The target is a putative outer membrane protein from Hyphomicrobiales, and the sequence used here may be a single domain of it. The binder is a 63-residue minibinder. All structures and binding effects described below are computed, and none has been measured.

Target sequence: MVSKAVWAFAAVFAGCVGAVSAQAKSDGDFLKDAIKGDNSEVMLGKLAQKNGGKAVKSFGHTLQKDHAKAKRQAAALARKLGVDVPGDLTDEAIQEQQKLQGLSGAAFDNEFAPYMVSDHQKDVSEFEDEAKSGQGDVANLAKKTLPTLRKHLKLAQSLEQH

Starting binder sequence: VSNVDESELEEFDREQVALFRDLRRRGKLTPSSIINMDFLLNDRAEKYPDRYTKADFVAAVQA

Structure prediction before any mutation:
């Protein structure tokens, strides 16, 4: 059980040669992951609209609308590049949906808001990395999407504090 | 044969039905994508309650 540091630093600490080969997610893999994230946010945003408290219902509507738009943009680029558009949810979103079952109002909000903070912190970091990586259409898509992800993160943080 | 007139669906809904149909035809439905599809088709039947049932949307994907 010594591998906990490996997930974060294996490429950095394993050796200089490994760092060259492992540095970036392929454009296709980034697009697939982005689309799976958008699928997940549309699903969870709809749940929030049904079962959240008033502010979380409004946030859920914003998530559903913005991530449906983001999905269309990422899917269009994926098709242009010959990358299959996935229908999947993330494992984390499936687990979150299960935790949210039967919750409503404040109980729903107390589970949902911290999840959305953590999830959007990760998304902002991953899209920032892609935006820095290059000059291609996928890097430009990441740059264009970042303001929306940052808006969602701020909204989630405000709702986590109540 | 589906009872859903796909020309009447909102663009997003039409796109999702077409996507899951394509994935099914190509044998690329995963357990995760089936969970997403089920949620989406339930939600869409609720949006069109006097027009379509969930079974109608399932048939559209199976076409």

The target site combines a helical surface with a loop running from Asp84 to Thr90. The helices present hydrophobic residues, including Val42, Met43, Leu47, Ala68 and Ile94, alongside the basic Lys46, Lys50, Lys71 and Arg72. The loop offers Val85, Leu89, the acidic Asp84 and Asp88, and exposed backbone around Gly87. The binder meets this site with its first two helices and the loop between them. Each variant is compared with the parent sequence, the best design up to that point.

Were the binder to take on S32N, the predicted result would be an improvement in binding. Ser32, in the binder's second helix, rests against target Asp88 and hydrogen-bonds to the backbone of Leu89. Asn32 keeps these interactions, reaches Ile94, and adds hydrogen bonding to Asp91 and a backbone-to-backbone bond with Leu89. The longer amide, which can both donate and accept hydrogen bonds, appears to suit this polar edge. S32N enters the parent sequence.

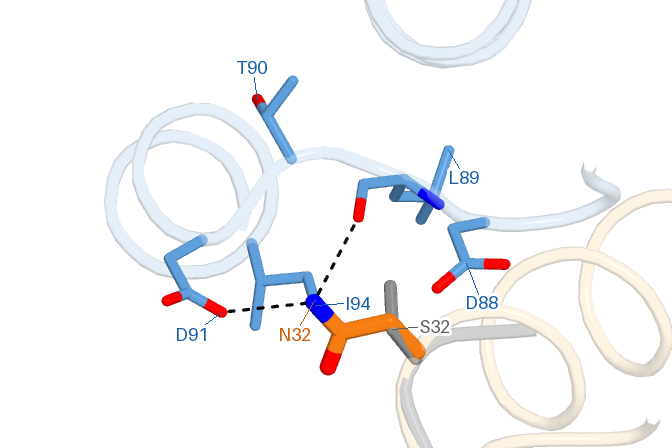
S32N beside target Asp88, Leu89, Thr90, Asp91 and Ile94, with the old side chain in gray, the new one in orange and target residues in blue. In every panel, a dashed line is a polar contact in that particular model; the discussion ignores those that don't recur across predictions.

If F20D/N36I/D43T goes ahead, the parent sequence is expected to remain by far the better binder. In the parent, binder Phe20 lies against target Gly87, Asn36 bonds to the Gly87 backbone and touches Leu89, and Asp43 forms a salt bridge with Lys46. The variant cannot be placed reliably on the target, so its contacts are unknown and no single mutation can be blamed.

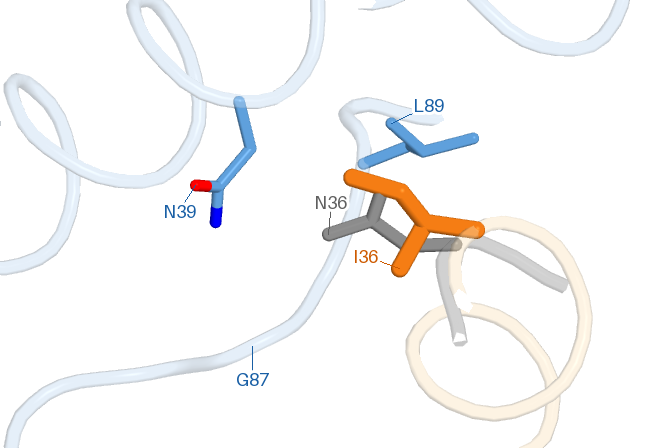
N36I with target Asn39, Gly87 and Leu89.

If the binder takes on R26T, its predicted engagement with the target will likely be preserved. Arg26, in the first helix, forms a salt bridge with target Asp84, which the short, neutral threonine cannot reach. Binder Lys28 gains contact with Asp84, Phe39 with Leu47, and Asp43 with Lys50, which may compensate. The parent sequence keeps Arg26.

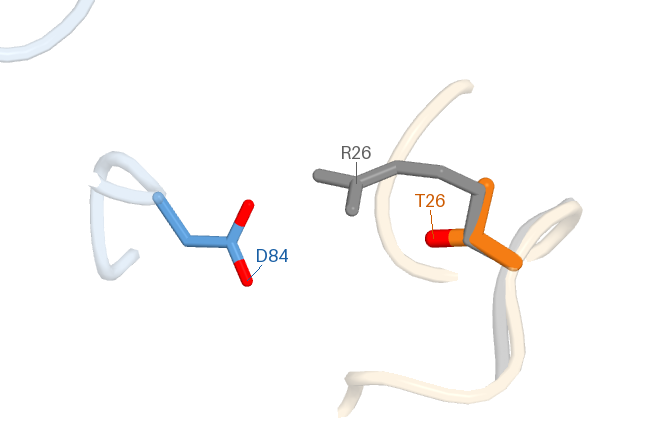
R26T with target Asp84.

With L23V, the computed result is a loss of binding. Leucine and valine at this first-helix position both only graze target Val85 and Gly87. Elsewhere, binder Glu11 loses its salt bridge to Arg72, and Asp43 gives up packing against Lys46 while pairing with Lys50. The local contacts do not explain the loss, though the smaller, branched valine may support the binder's helices less well. Leu23 stays.

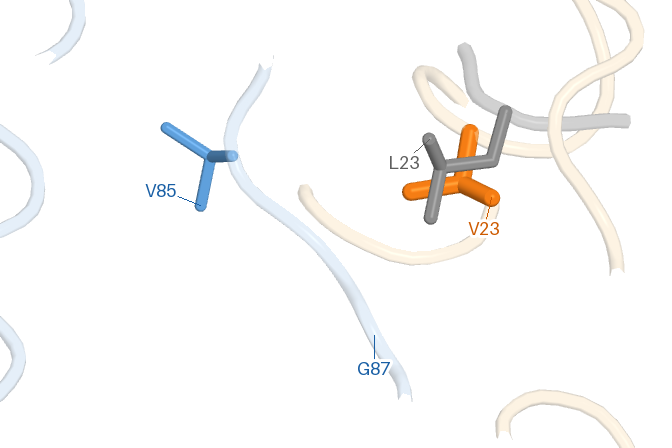
L23V with target Val85 and Gly87.

If Q16D goes ahead, the parent sequence is predicted to be roughly matched as a binder. The hydrogen bond from binder Gln16 to target Lys71 becomes a salt bridge, but Glu11 and Glu15 on the same helix lose their salt bridges to Arg72. One charge pairing seems to be traded for others, and the mutation is not retained.

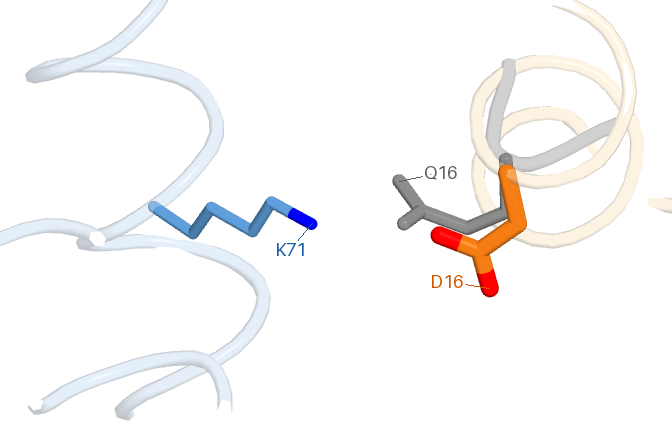
Q16D with target Lys71.

With S33T, modelled engagement with the target is essentially preserved. Ser33, in the second helix, sits against target Gly87 and Asp88. Thr33 stays against Gly87 and hydrogen-bonds to the side chain and backbone of Asp88. Binder Phe12 gains contact with Val42 and Leu40 with Lys46, while Phe20 leaves Gly87. The added bonds bring no evident net benefit, so Ser33 remains.

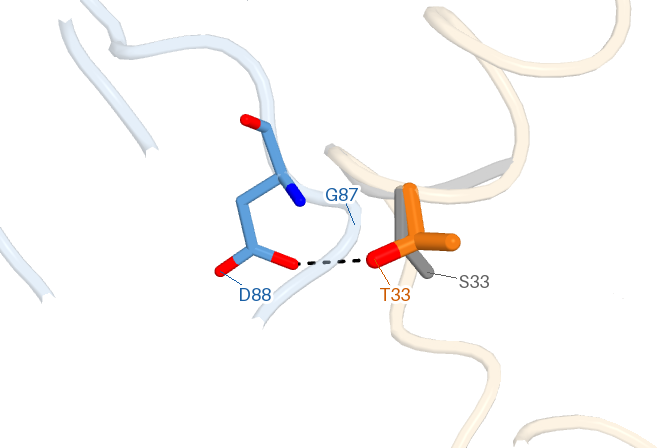
S33T with target Gly87 and Asp88.

Were the binder to take on E11K/T30I/S33H, the predicted result would be a large loss of binding. In the parent, binder Glu11 pairs with target Arg72, Thr30 hydrogen-bonds to Asp88, and Ser33 fits against the target loop. The variant docks differently, with Lys11 near the like-charged Lys154, Ile30 against His162 and His33 skimming Glu160. Charge reversal, a lost hydroxyl and added bulk could each disfavor the original pose. The set is discarded.

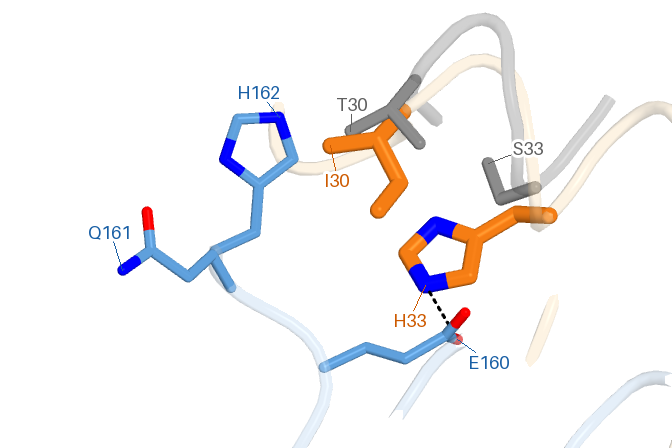
S33H and T30I with target Glu160, Gln161 and His162, with the old binder laid onto the new pose.

If V17L goes ahead, the parent sequence is expected to be outperformed. Neither valine nor leucine at this first-helix position makes lasting contact with the target. Binder Phe12 gains contact with Val42 and Lys71, while Glu11 loses its bridge to Arg72. Any benefit is presumably indirect, perhaps because leucine favors a helix more than valine does. V17L joins S32N in the parent sequence.

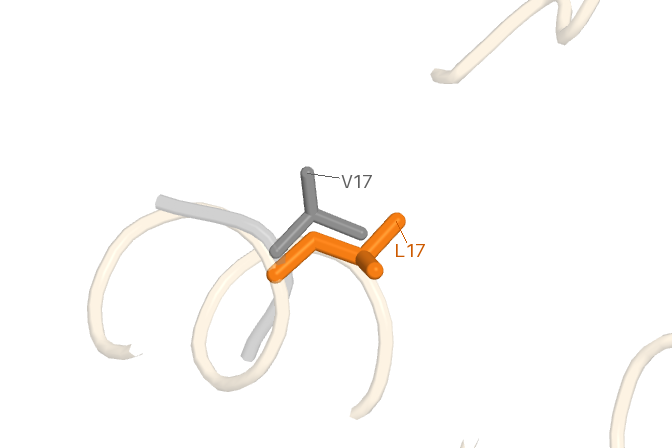
V17L, with no target residue close enough to be drawn.

If the binder takes on N36F, its computed engagement will likely be preserved. Asn36, in the second helix, bonds to the backbone of target Gly87 and touches Leu89. Phe36 gives up that bond but spreads across Asn39, Met43 and Leu89, and binder Ile35 also meets Leu89. Wider nonpolar contact appears to balance the lost hydrogen bond. The parent sequence is unchanged.

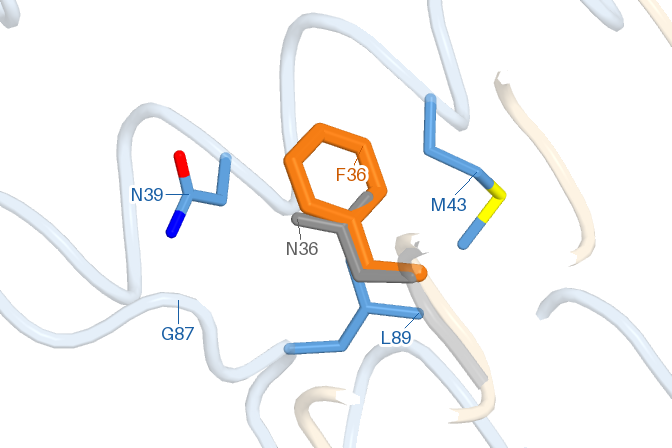
N36F with target Asn39, Met43, Gly87 and Leu89.

With D13E/E15S/S33A, the predicted result is no appreciable change in binding. Binder position 13 loses a marginal contact with target Lys46, and position 15 loses its salt bridge to Arg72. Ala33 sits against Gly87 and Asp88 as serine does. This suggests that neither that bridge nor the hydroxyl at position 33 is essential. None of the mutations is kept.

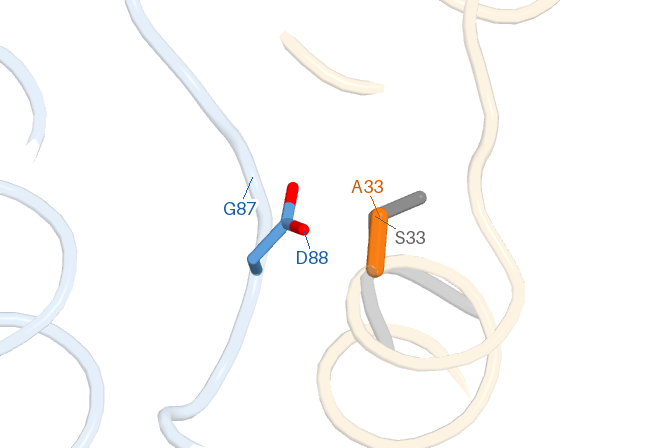
S33A with target Gly87 and Asp88.

If I35V goes ahead, the variant is expected to about match the parent sequence. Ile35, in the second helix, contacts target Ile94, and Val35 touches both Ile94 and Leu89. Either branched hydrophobic side chain seems adequate for this patch, and Ile35 is retained.

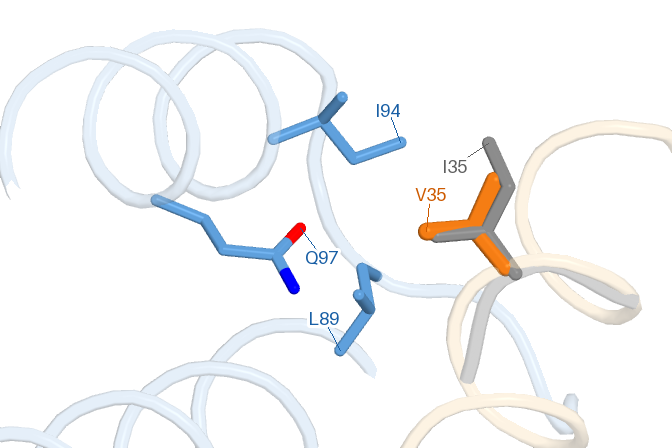
I35V with target Leu89, Ile94 and Gln97.

If the binder takes on Q16E/S33Y/N36H, its predicted engagement will be severely impaired. Glu16 turns a glancing contact with target Lys71 into a salt bridge, Tyr33 still lies against Gly87 and Asp88, and His36 keeps the asparagine's interactions while adding Asn39. However, binder Phe12 loses Lys71, Glu15 loses Arg72 and Phe20 loses Gly87. A bulky residue at position 33 may displace the first helix, but that mutation is not tested alone. The parent sequence stands.

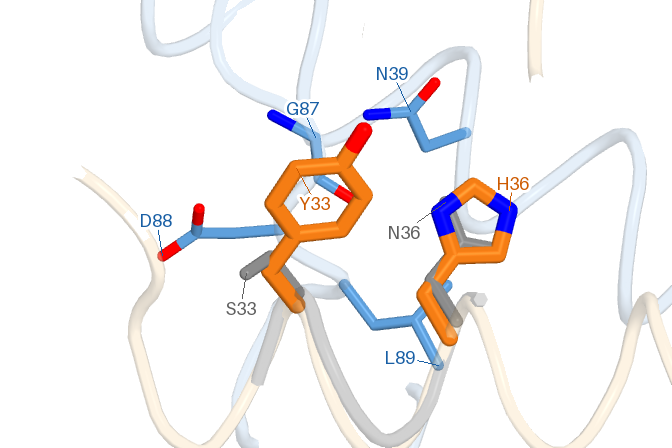
N36H and S33Y with target Asn39, Gly87, Asp88 and Leu89.

Were the binder to take on F20I, the modelled result would be a large loss of binding. Phe20, in the first helix, lies against target Gly87, whereas Ile20 makes no persistent contact. A flat ring suits the backbone that glycine leaves exposed. Yet S33T loses the same contact without penalty, so the ring may also help hold the binder in shape. Phe20 is kept.

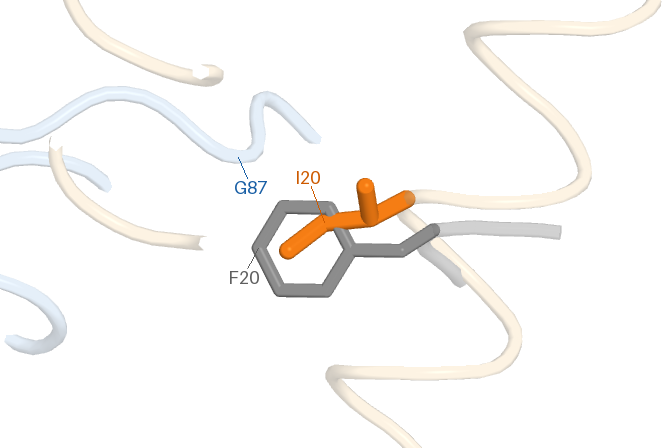
F20I with target Gly87.

If L40M goes ahead, the parent sequence is predicted to be approximately matched. Leu40, in the second helix, only brushes target Lys46, and Met40 has no consistent contact. Binder Phe12 also loses Lys71. Exchanging hydrophobic side chains at this marginal position seems to matter little, and the mutation is dropped.

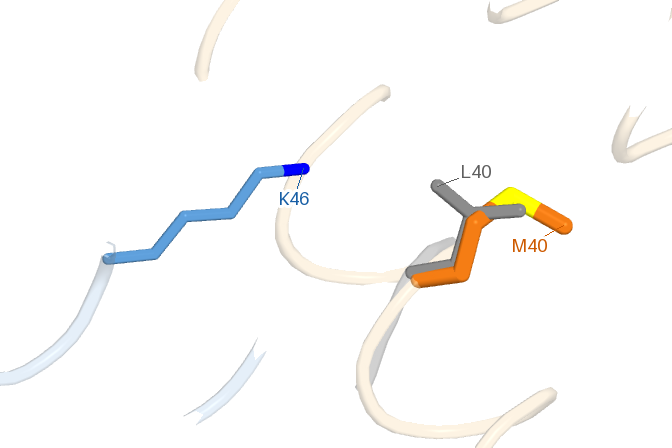
L40M with target Lys46.

If the binder takes on E11P/N36Y/L40D, its predicted engagement will likely be enhanced. Tyr36 exchanges the hydrogen bond to target Gly87 for contact across Asn39, Met43 and Leu89. Pro11 and Asp40 make no stable target contacts, replacing residues that only skim Arg72 and Lys46. Binder Phe12 loses Lys71, and Phe20 loses Gly87. Because N36F reaches the same residues without a gain, the ring's contacts alone do not explain the result, and the credit cannot be divided. All three mutations enter the parent sequence.

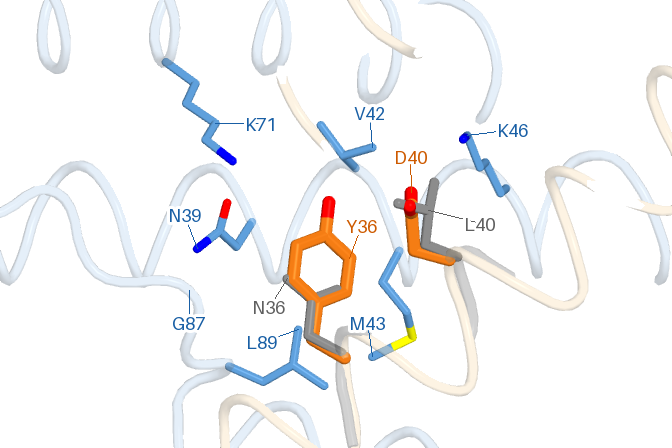
N36Y and L40D with target Asn39, Val42, Met43, Lys46, Lys71, Gly87 and Leu89.

With N32S/I35V/Y36F, the computed result is a loss of binding. Ser32 gives up target Ile94, the hydrogen bond to Asp91 and the backbone-to-backbone bond with Leu89. Val35 touches Leu89 in place of Ile94, and Phe36 keeps the tyrosine's contacts. Given the single S32N and I35V variants, reversion at position 32 is a plausible cause, although the others may contribute. The set is not adopted.

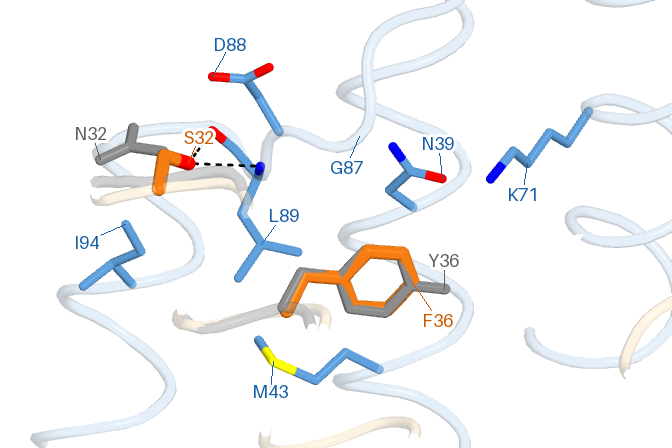
Y36F and N32S with target Asn39, Met43, Lys71, Gly87, Asp88, Leu89 and Ile94.

If Y36Q goes ahead, the parent sequence is expected to be much the better binder. Gln36 touches target Gly87 and Leu89 but loses the tyrosine's contacts with Asn39 and Met43, and binder Phe39 loses Leu47. Glutamine provides neither the ring's coverage nor the backbone hydrogen bond that asparagine makes, which may explain the drop. Tyr36 stays.

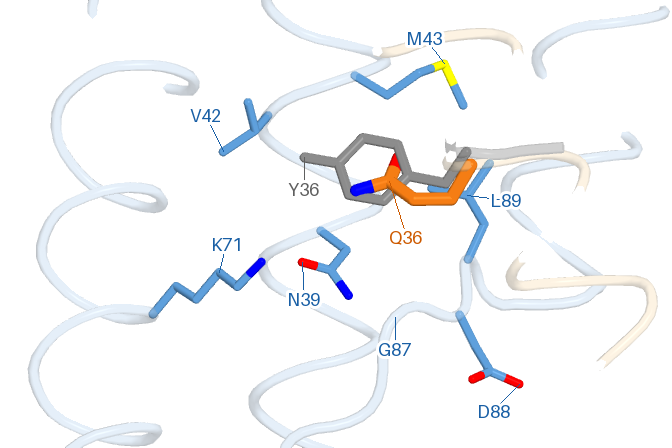
Y36Q with target Asn39, Val42, Met43, Lys71, Gly87, Asp88 and Leu89.

If the binder takes on F12W, its modelled engagement will likely be preserved. Phe12, in the first helix, rests against target Val42 and Ala68, and Trp12 keeps both while extending to Lys71. The patch seems to accommodate the larger ring without rewarding it, so Phe12 remains.

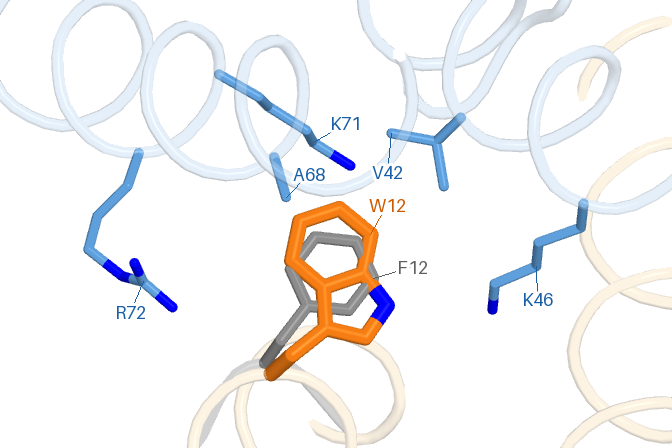
F12W with target Val42, Lys46, Ala68, Lys71 and Arg72.

The best design overall carries E11P/V17L/S32N/N36Y/L40D. It is predicted to bind far better than the starting design, and its interface is modelled with confidence.

Final binder sequence: VSNVDESELEPFDREQLALFRDLRRRGKLTPNSIIYMDFDLNDRAEKYPDRYTKADFVAAVQA

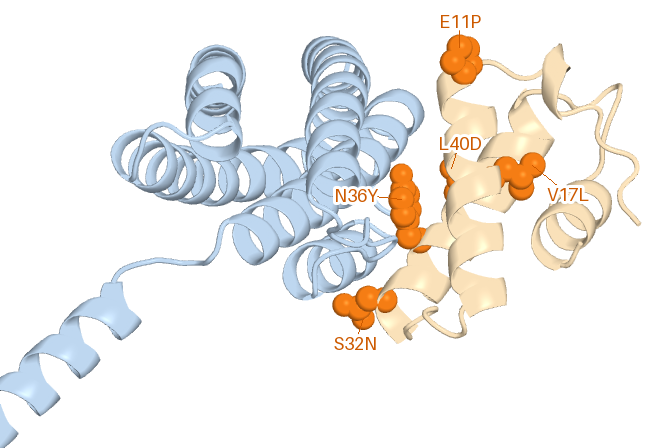
The whole final complex, with the target in pale blue, the binder in pale orange and side chains that differ from the start as orange spheres.

Against this target, the predictions favor a binder that hydrogen-bonds along the loop and covers the adjoining hydrophobic surface. Asparagine at binder position 32 engages target Leu89 and Asp91. Position 36 suits an aromatic ring across Asn39, Met43 and Leu89, although asparagine bonded to Gly87 does as well as phenylalanine in an earlier parent. An aromatic residue at position 12 covers Val42 and Ala68, isoleucine or valine at 35 meets Ile94, and Phe39, never varied, lies against Met43 and Leu47. Phe20, Leu17 and Leu23 are preferred despite little direct contact in the final design, possibly because they support the fold.

Around this core, acidic binder residues face target Lys46, Lys50 and Arg72, and basic ones face Asp84, but the salt bridges from positions 15 and 26 appear dispensable. Position 33 tolerates serine, threonine or alanine. The predictions argue against isoleucine at position 20, valine at 23 and glutamine at 36. Less certainly, since they occur only alongside other mutations, bulky residues at 33 and aspartate at 20 are also best avoided.